# Refining a nanobody against an Acetobacter gp16 family protein

The target was a gp16 family protein from Acetobacter, possibly a single domain of it. The site lay on its helices and an adjoining loop, and the binder was a 125-residue nanobody. All structures and outcomes here were computed predictions, untested by experiment.

Target sequence: MTKRPRLLSGSQCNPHRRALIAKIHVARKEMNMETEDYRSLVERISGKASCADCSIGQLEDVLAEMKRLGFVAKPAVRKTPARPVVRKVYALWNAMGPLLRSEGSQEALRAFVERQAGVSAPEFLDDAQAYQVIEALKRWRDRLGVEAEG

Starting nanobody: QVQLQESGGGLVQPGGSLRLSCAASGLISNIYTMGWFRQAPGKEREFVAMIDISDGSTDYADSVKGRFTISRDNGKNTVYLQMDSLKPEDTAVYYCAAPDIDTKLVYRPEMYDSWGQGTQVTVSS

Co-folded model of the target and the binder:
Amino acid sequence: MTKRPRLLSGSQCNPHRRALIAKIHVARKEMNMETEDYRSLVERISGKASCADCSIGQLEDVLAEMKRLGFVAKPAVRKTPARPVVRKVYALWNAMGPLLRSEGSQEALRAFVERQAGVSAPEFLDDAQAYQVIEALKRWRDRLGVEAEG
Amino acid sequence: QVQLQESGGGLVQPGGSLRLSCAASGLISNIYTMGWFRQAPGKEREFVAMIDISDGSTDYADSVKGRFTISRDNGKNTVYLQMDSLKPEDTAVYYCAAPDIDTKLVYRPEMYDSWGQGTQVTVSS
């Protein structure tokens, strides 16, 4: 673990501290980390309930752990607000889940989307691709006998 | 988008054997399972066997269990149905099929979007 010397000043005025917090928020979004999982990680690593209460060294430790987890874990679902068309993809998939061999897992949805459209997650579908994916899922919903949700 | 081609059908005596082949081409990355169905004259198309492409697990209709074996080759998109101890009631057109989505309902023909043209199997004295 490598630490850089720090001159302690007002936390709101420290540009290095702001950059670390921004990087942590980007990492959280890219890892698709749920709010509860994020808060648990911050508390486990730093002992603090929020990054606002962390020292620069604690922020560096939080970011390093997030990077380690990002190399090991596959992203499941992004936590950023999704476009309505992307939400529809998830809704259709989850409604069919009990009748799928995958049980509606997010890994299987990503594999389906990658095969159909060449992107790694529904969030990356353009409108034309999303339309095609939605129509395919609706056809399978109807064949599986799952009630239309409207 | 997936194209399926069966081969290996024919005429055989009761107790004999045949091996059917199904070659897949086109958008084969969409295949989760491959299966065999059959249709005798005047009857509905019925499930025979399936194999999961990813883990190799298999399932069989009760009427063929212990007599038929489904398998796939390594590195090719080809599935085989080894049919042993054939009986006259096995006489049918045999179809290879693949569903578009990973469904538990593999026994229902209406879940399959991709079908071969069929190959005739006739078991007769």
């Amino acid at each position: 673990m490598t630490k850089r010397p720090r001159l302690l000043s007002g936390s709101q005025c420290n540009p290095h501290r702001r950059a670390l917090i921004a990087k942590i928020h980007v990492a959280r979004k890219e890892m698709n980390m749920e709010t509860e999982d994020y808060r648990s990680l911050v508390e486990r690593i730093s002992g603090k309930a929020s990054c606002a209460d962390c020292s620069i060294g604690q922020l560096e430790d939080v970011l390093a752990e997030m990077k380690r987890l990002g190399f090991v874990a596959k992203p499941a679902v992004r936590k950023t607000p999704a476009r309505p068309v992307v939400r529809k993809v998830y809704a259709l998939w989850n409604a069919m889940g009990p009748l799928l061999r995958s049980e509606g897992s997010q890994e299987a949805l990503r594999a389906f989307v990658e095969r159909q459209a060449g992107v790694s997650a529904p969030e990356f579908l353009d409108d034309a691709q999303a339309y095609q994916v939605i129509e395919a899922l609706k056809r399978w919903r109807d064949r599986l006998g799952v009630e239309a949700e409207g | 988008q997936v194209q399926l081609q069966e081969s290996g059908g024919g005429l055989v005596q009761p107790g004999g054997s045949l091996r059917l082949s199904c070659a897949a081409s086109g958008l084969i990355s969409n295949i989760y399972t491959m299966g065999w169905f059959r249709q005798a004259p005047g009857k509905e198309r019925e499930f025979v066997a399936m194999i999961d492409i990813s883990d190799g697990s298999t399932d069989y209709a009760d009427s063929v269990k212990g007599r038929f074996t489904i398998s796939r080759d390594n590195g090719k998109n080809t599935v085989y149905l080894q049919m042993d101890s054939l009986k006259p009631e096995d006489t049918a057109v045999y179809y290879c099929a693949a569903p578009d989505i990973d469904t538990k309902l593999v026994y229902r023909p209406e879940m399959y979007d991709s079908w071969g043209q069929g190959t005739q199997v006739t078991v007769s004295s």

Numbering runs sequentially along each chain, without an antibody scheme. Each step made replacements in the working design, the best so far, and was judged against it.

## The target's loop and its surroundings

Step 1, Lys104→Tyr + Leu105→Ile in CDR3, was predicted to fall behind the working design. The binder's Lys104 had lain along the target's Leu99 to Arg101, hydrogen bonding to the backbone of Pro98 and Leu99 and forming a salt bridge with Glu103. Its neighbour Leu105 had rested against target Leu144. The variant could not be placed reliably, perhaps because tyrosine lacks lysine's charge.

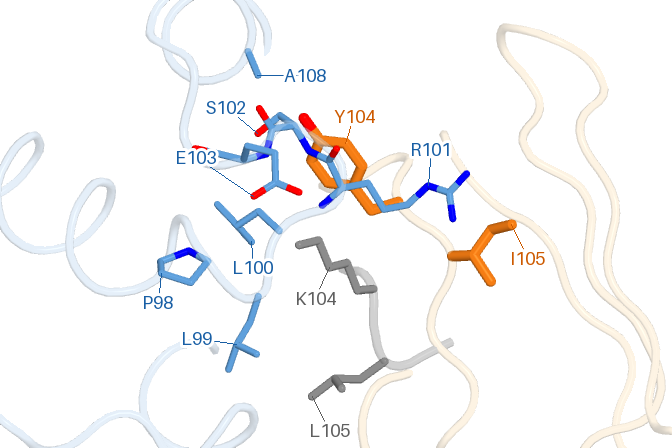
Lys104→Tyr + Leu105→Ile near target Pro98 to Glu103, with old side chains gray, new ones orange and target residues blue. Each close-up shows one of several predicted models, with close polar atoms joined by dashes; some don't hold up in repeat predictions, and the text doesn't count them.

With Ser29→Asp in CDR1 + Met50→Tyr in CDR2, predicted binding held steady in step 2. Neither new residue kept in contact with the target, though Met50 had grazed its Arg101. The binder's Tyr32 lost a hydrogen bond to target Arg115 but gained packing against Arg101. The pair was not kept.

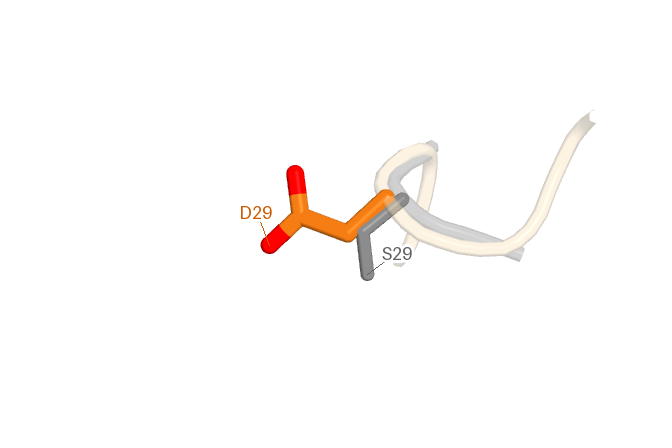
Ser29→Asp, with no target residue close enough to draw.

With Ser29→Asp + Lys104→Leu, the binder gripped worse in the step 3 prediction. No dependable pose emerged. Asp29 had just been tolerated, so suspicion fell on position 104, where leucine could not pair with target Glu103.

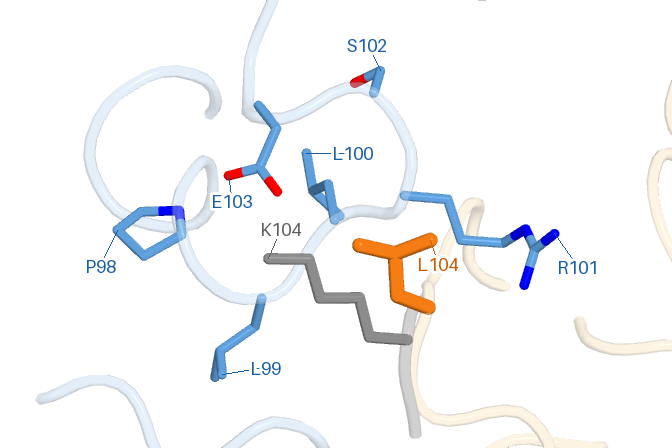
Lys104→Leu beside target Pro98 to Glu103.

## CDR3 and the Trp140 helix

Step 4, Met111→Phe in CDR3, was expected to trail the working design. Methionine had lain against target Arg143 and Leu144, and the variant's pose was uncertain. A rigid ring may have fitted the loop less easily than a flexible chain.

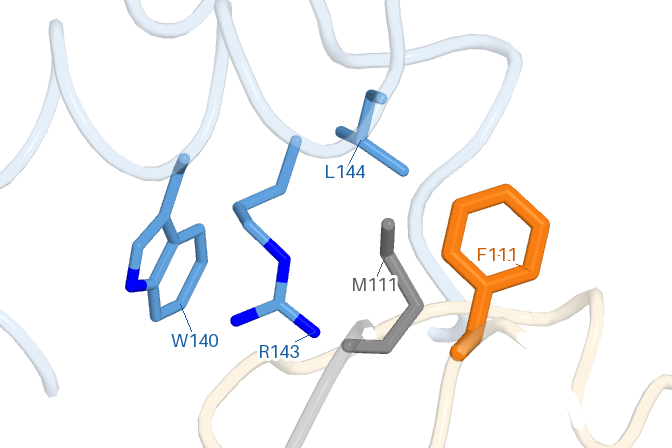
Met111→Phe beside target Trp140, Arg143 and Leu144.

With Pro99→Gly + Val106→Thr + Glu110→Ser + Met111→Phe, all in CDR3, predicted binding improved in step 5. Phe111 preserved the packing against target Arg143 and Leu144 and added a hydrogen bond to Arg143 involving the backbone. Position 99 stayed clear of the target, while 106 and 110 only brushed it. The binder's Asp102 gave up its salt bridge to target Arg101, but bonded to that residue's backbone and settled against Leu100.

Phe111 alone had fared worse, so its companions mattered, possibly by letting the loop adjust around the ring. All four were carried forward.

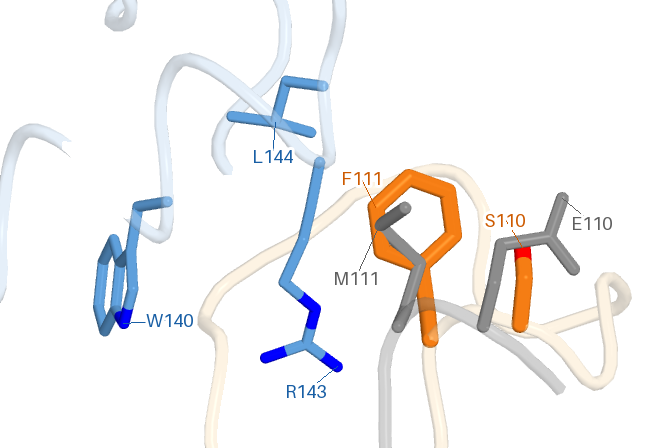
Met111→Phe + Glu110→Ser near target Trp140, Arg143 and Leu144.

With Ile101→Thr + Ser110→Glu, the modelled grip was far worse in step 6, and the pose became unreliable. The binder's Ile101, in CDR3, had nestled against target Trp140, Arg143 and Leu144. Smaller, polar threonine probably covered this oily patch poorly, although restoring Glu110 may also have hurt.

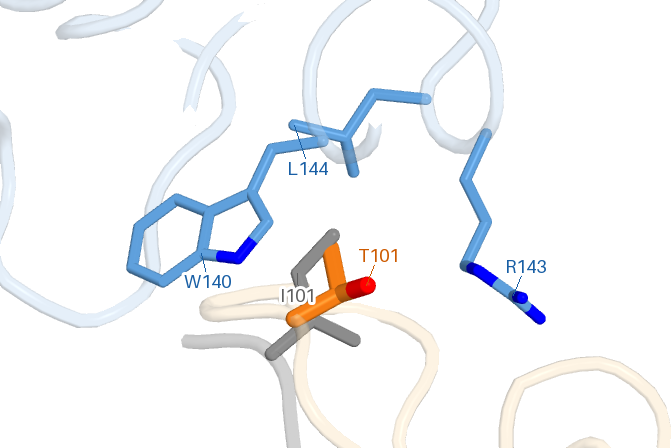
Ile101→Thr against target Trp140, Arg143 and Leu144.

Step 7, Ser54→Phe in CDR2 + Asp100→Leu + Leu105→Glu + Phe111→Pro in CDR3, was predicted to land far behind. The binder's Asp100 had formed a salt bridge with target Arg143 and a hydrogen bond with Trp140, while Ser54 and Leu105 had no lasting contacts. Proline removed the Phe111 ring and constrained the backbone, but without a credible pose no single cause stood out.

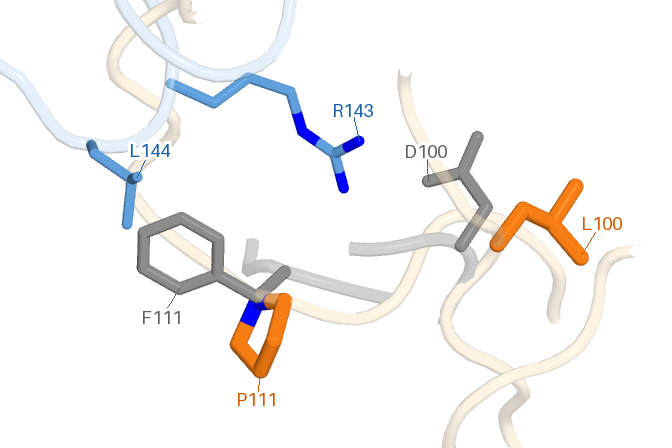
Phe111→Pro + Asp100→Leu near target Arg143 and Leu144.

With Ile101→Phe alone, predicted binding weakened sharply in step 8. The model could no longer place the binder with confidence. Since phenylalanine is also hydrophobic, the patch around target Trp140 apparently required isoleucine's size and shape too.

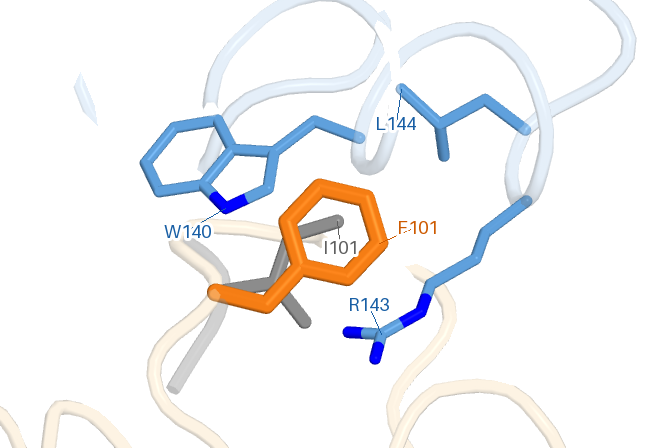
Ile101→Phe against target Trp140, Arg143 and Leu144.

## Around Arg115 and the centre of the site

With Ser29→Arg + Tyr32→Pro + Lys104→Tyr + Asp113→Gln, the computed grip was much poorer in step 9, leaving no trustworthy pose. Tyr32, in CDR1, had hydrogen bonded to target Arg115 and leaned on it and Trp140. Proline offered neither hydroxyl nor aromatic ring, and Lys104's charge was gone as well. Ser29 and CDR3's Asp113 had made only slight contact.

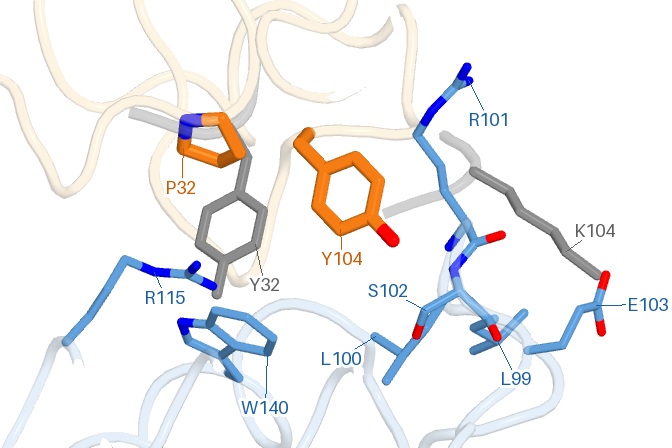
Lys104→Tyr + Tyr32→Pro near target Leu99 to Glu103, Arg115 and Trp140.

Step 10, Ser57→Thr + Asp102→Phe + Thr106→Leu + Phe111→Leu, was expected to finish well behind. Ser57, in CDR2, had hydrogen bonded to target Arg101. The binder's Asp102 had sat against target Leu100, Arg101 and Trp140, hydrogen bonding to Arg101 and Ser102. Phenylalanine's side chain cannot make such bonds, which was one plausible reason the pose became doubtful.

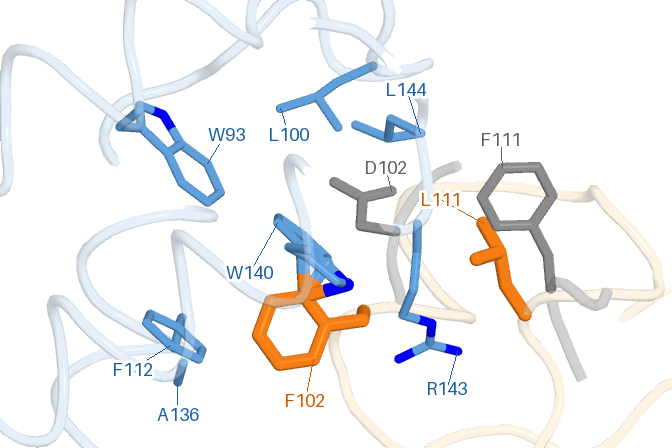
Asp102→Phe + Phe111→Leu near target Trp93, Leu100, Trp140, Arg143 and Leu144.

With Ser29→Gln + Tyr112→Glu, predicted binding fell steeply in step 11, and no pose was convincing. Ser29 had only skimmed target Arg115, and CDR3's Tyr112 only Arg143, so the contacts did not explain the loss.

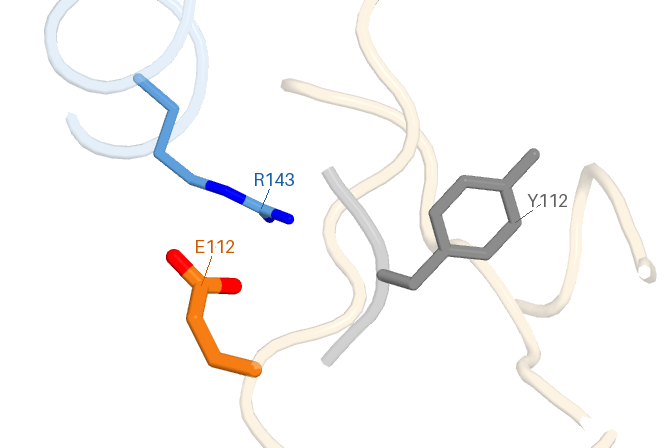
Tyr112→Glu near target Arg143.

With Ser29→Asn + Tyr32→Lys + Thr103→Ile + Ser110→Ile, the modelled hold was far worse in step 12. Only Tyr32 had made substantial contacts, with CDR3's Thr103 lightly touching target Leu99 to Arg101 and Leu144. The variant's placement was unresolved, but lysine may have been repelled by target Arg115.

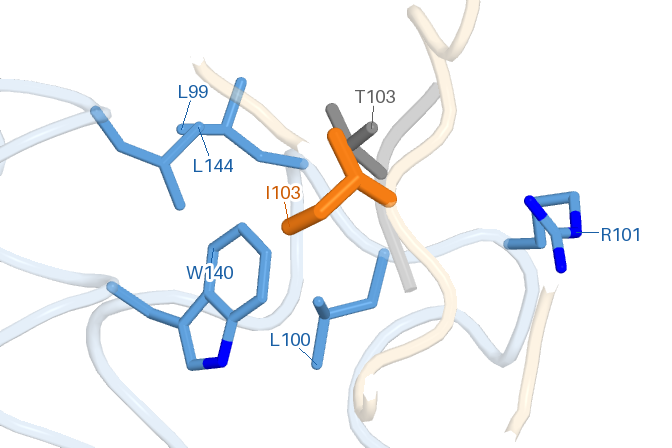
Thr103→Ile near target Leu99 to Arg101, Trp140 and Leu144.

Step 13, Asp100→Arg + Asp102→Leu + Thr103→Ile + Ser110→Thr, was predicted to trail by a wide margin. It put a positive charge near target Arg143 and again stripped the binder's position 102 of its polar side chain. Either could have accounted for the lack of a reliable pose.

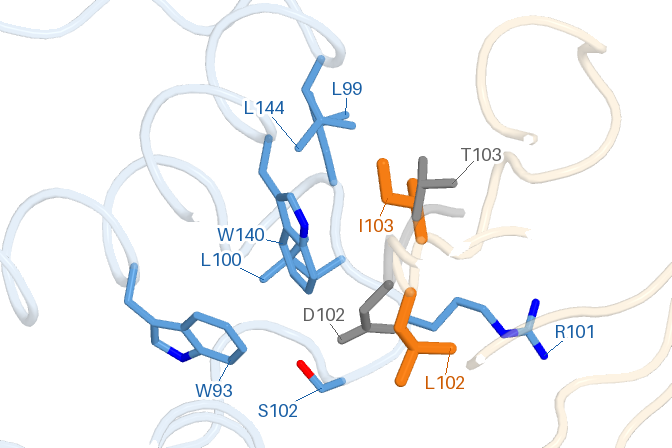
Asp102→Leu + Thr103→Ile near target Trp93, Leu99 to Ser102, Trp140 and Leu144.

## Arg143, Leu144 and their neighbours

With Asp100→Leu alone, predicted binding strengthened in step 14. The binder's Asp100 had bonded to target Arg143 and Trp140, whereas leucine merely grazed Trp140. Arg143 instead formed a salt bridge with the binder's Asp113, and its hydrogen bond shifted from Phe111 to Ser110. Lys104 also gained packing against target Pro98.

The benefit seemed indirect, perhaps from freeing Arg143 for other partners. This replacement had been part of step 7, showing how a losing combination could conceal a useful change. It was kept.

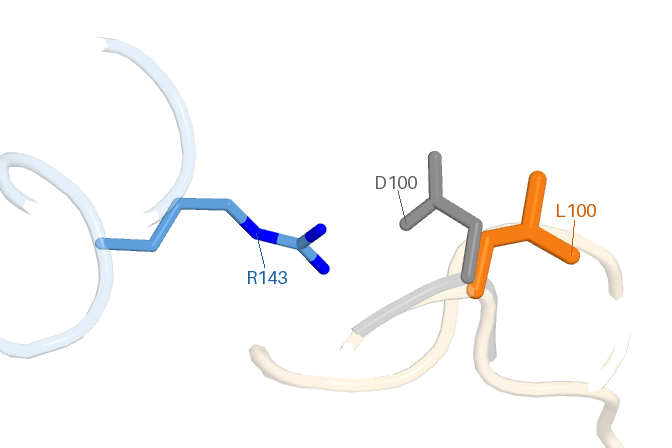
Asp100→Leu near target Arg143.

With Met50→Gln + Phe111→Leu, the binder gripped less well in the step 15 prediction. Gln50 brushed target Arg101 as methionine had, Leu111 still met Arg143 and Leu144, and the binder's Thr103 regained a hydrogen bond to the backbone of target Leu99. The contacts left the decline unexplained, though leucine offers less surface than phenylalanine.

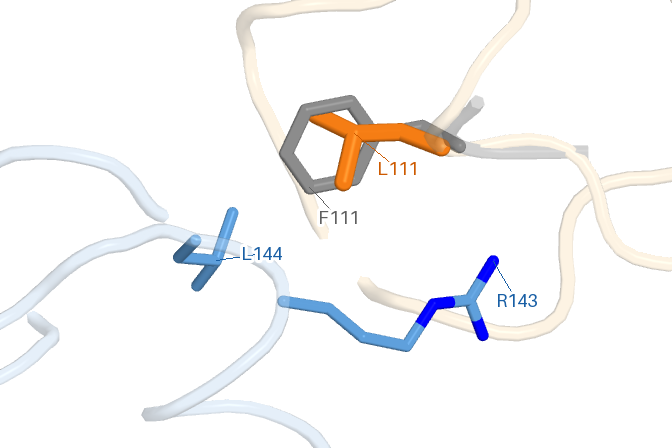
Phe111→Leu beside target Arg143 and Leu144.

Step 16, Tyr32→Thr + Leu100→Gly + Ile101→Pro + Lys104→Ser, was expected to come out far behind. It removed the side chains that had reached target Arg115, the Trp140 patch and Glu103. The pose could not be established, and blame could not be divided.

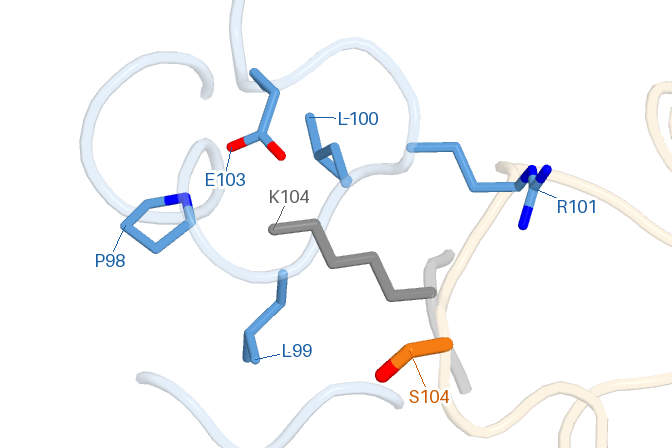
Lys104→Ser beside target Pro98 to Arg101 and Glu103.

With Asp52→Ser in CDR2 + Leu105→Phe, predicted binding improved in step 17. Serine gave up Asp52's salt bridge and packing with target Arg101. However, where Leu105 had scarcely reached target Leu144, Phe105 lay against both Leu99 and Leu144. The added hydrophobic contact plausibly outweighed the loss, though neither replacement was tried alone. Both were kept.

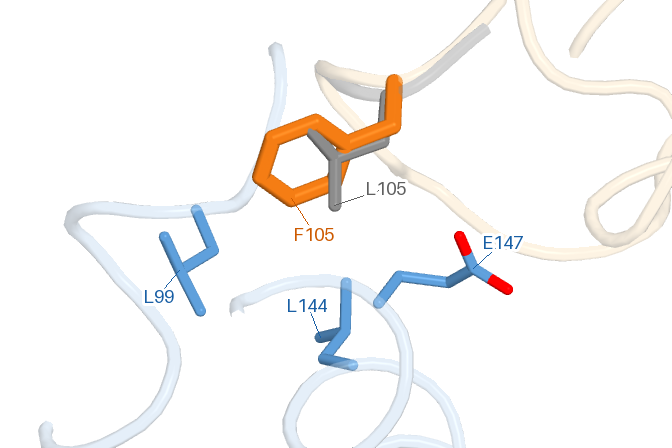
Leu105→Phe near target Leu99, Leu144 and Glu147.

## What the target wanted from a binder

The best design combined steps 5, 14 and 17. It was predicted to bind far better than the starting nanobody, with moderate confidence in its interface.

Final nanobody: QVQLQESGGGLVQPGGSLRLSCAASGLISNIYTMGWFRQAPGKEREFVAMISISDGSTDYADSVKGRFTISRDNGKNTVYLQMDSLKPEDTAVYYCAAGLIDTKFTYRPSFYDSWGQGTQVTVSS

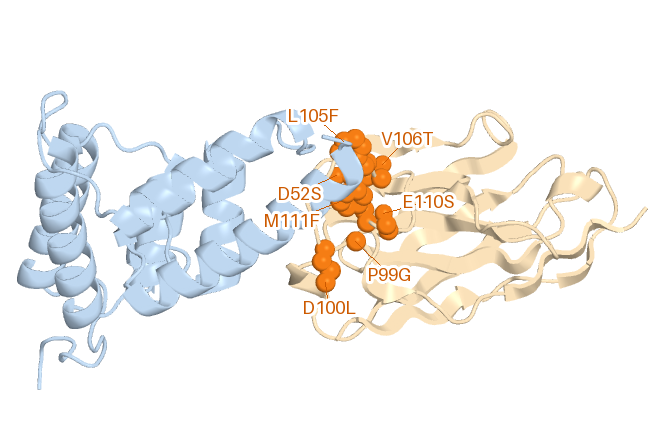
The final complex, with the target pale blue, the binder pale orange and changed side chains as orange spheres.

The predictions favored hydrophobic cover for the target's Leu99, Trp140, Arg143 and Leu144, supplied by the binder's Ile101, Phe105 and Phe111, the last within a suitably altered CDR3. Along the target's loop they favored a small, polar Asp102 and a long, positive Lys104 reaching Glu103. The binder's Tyr32 served target Arg115, Met50 and Ser57 met Arg101, and Ser110 and Asp113 engaged Arg143. The salt bridges from binder positions 52 and 100 appeared dispensable.

The predictions argued most directly against an aromatic ring at binder position 101. Every variant that replaced Tyr32, Asp102 or Lys104 also fared worse, although always alongside other changes, so the computed evidence favored leaving those side chains in place.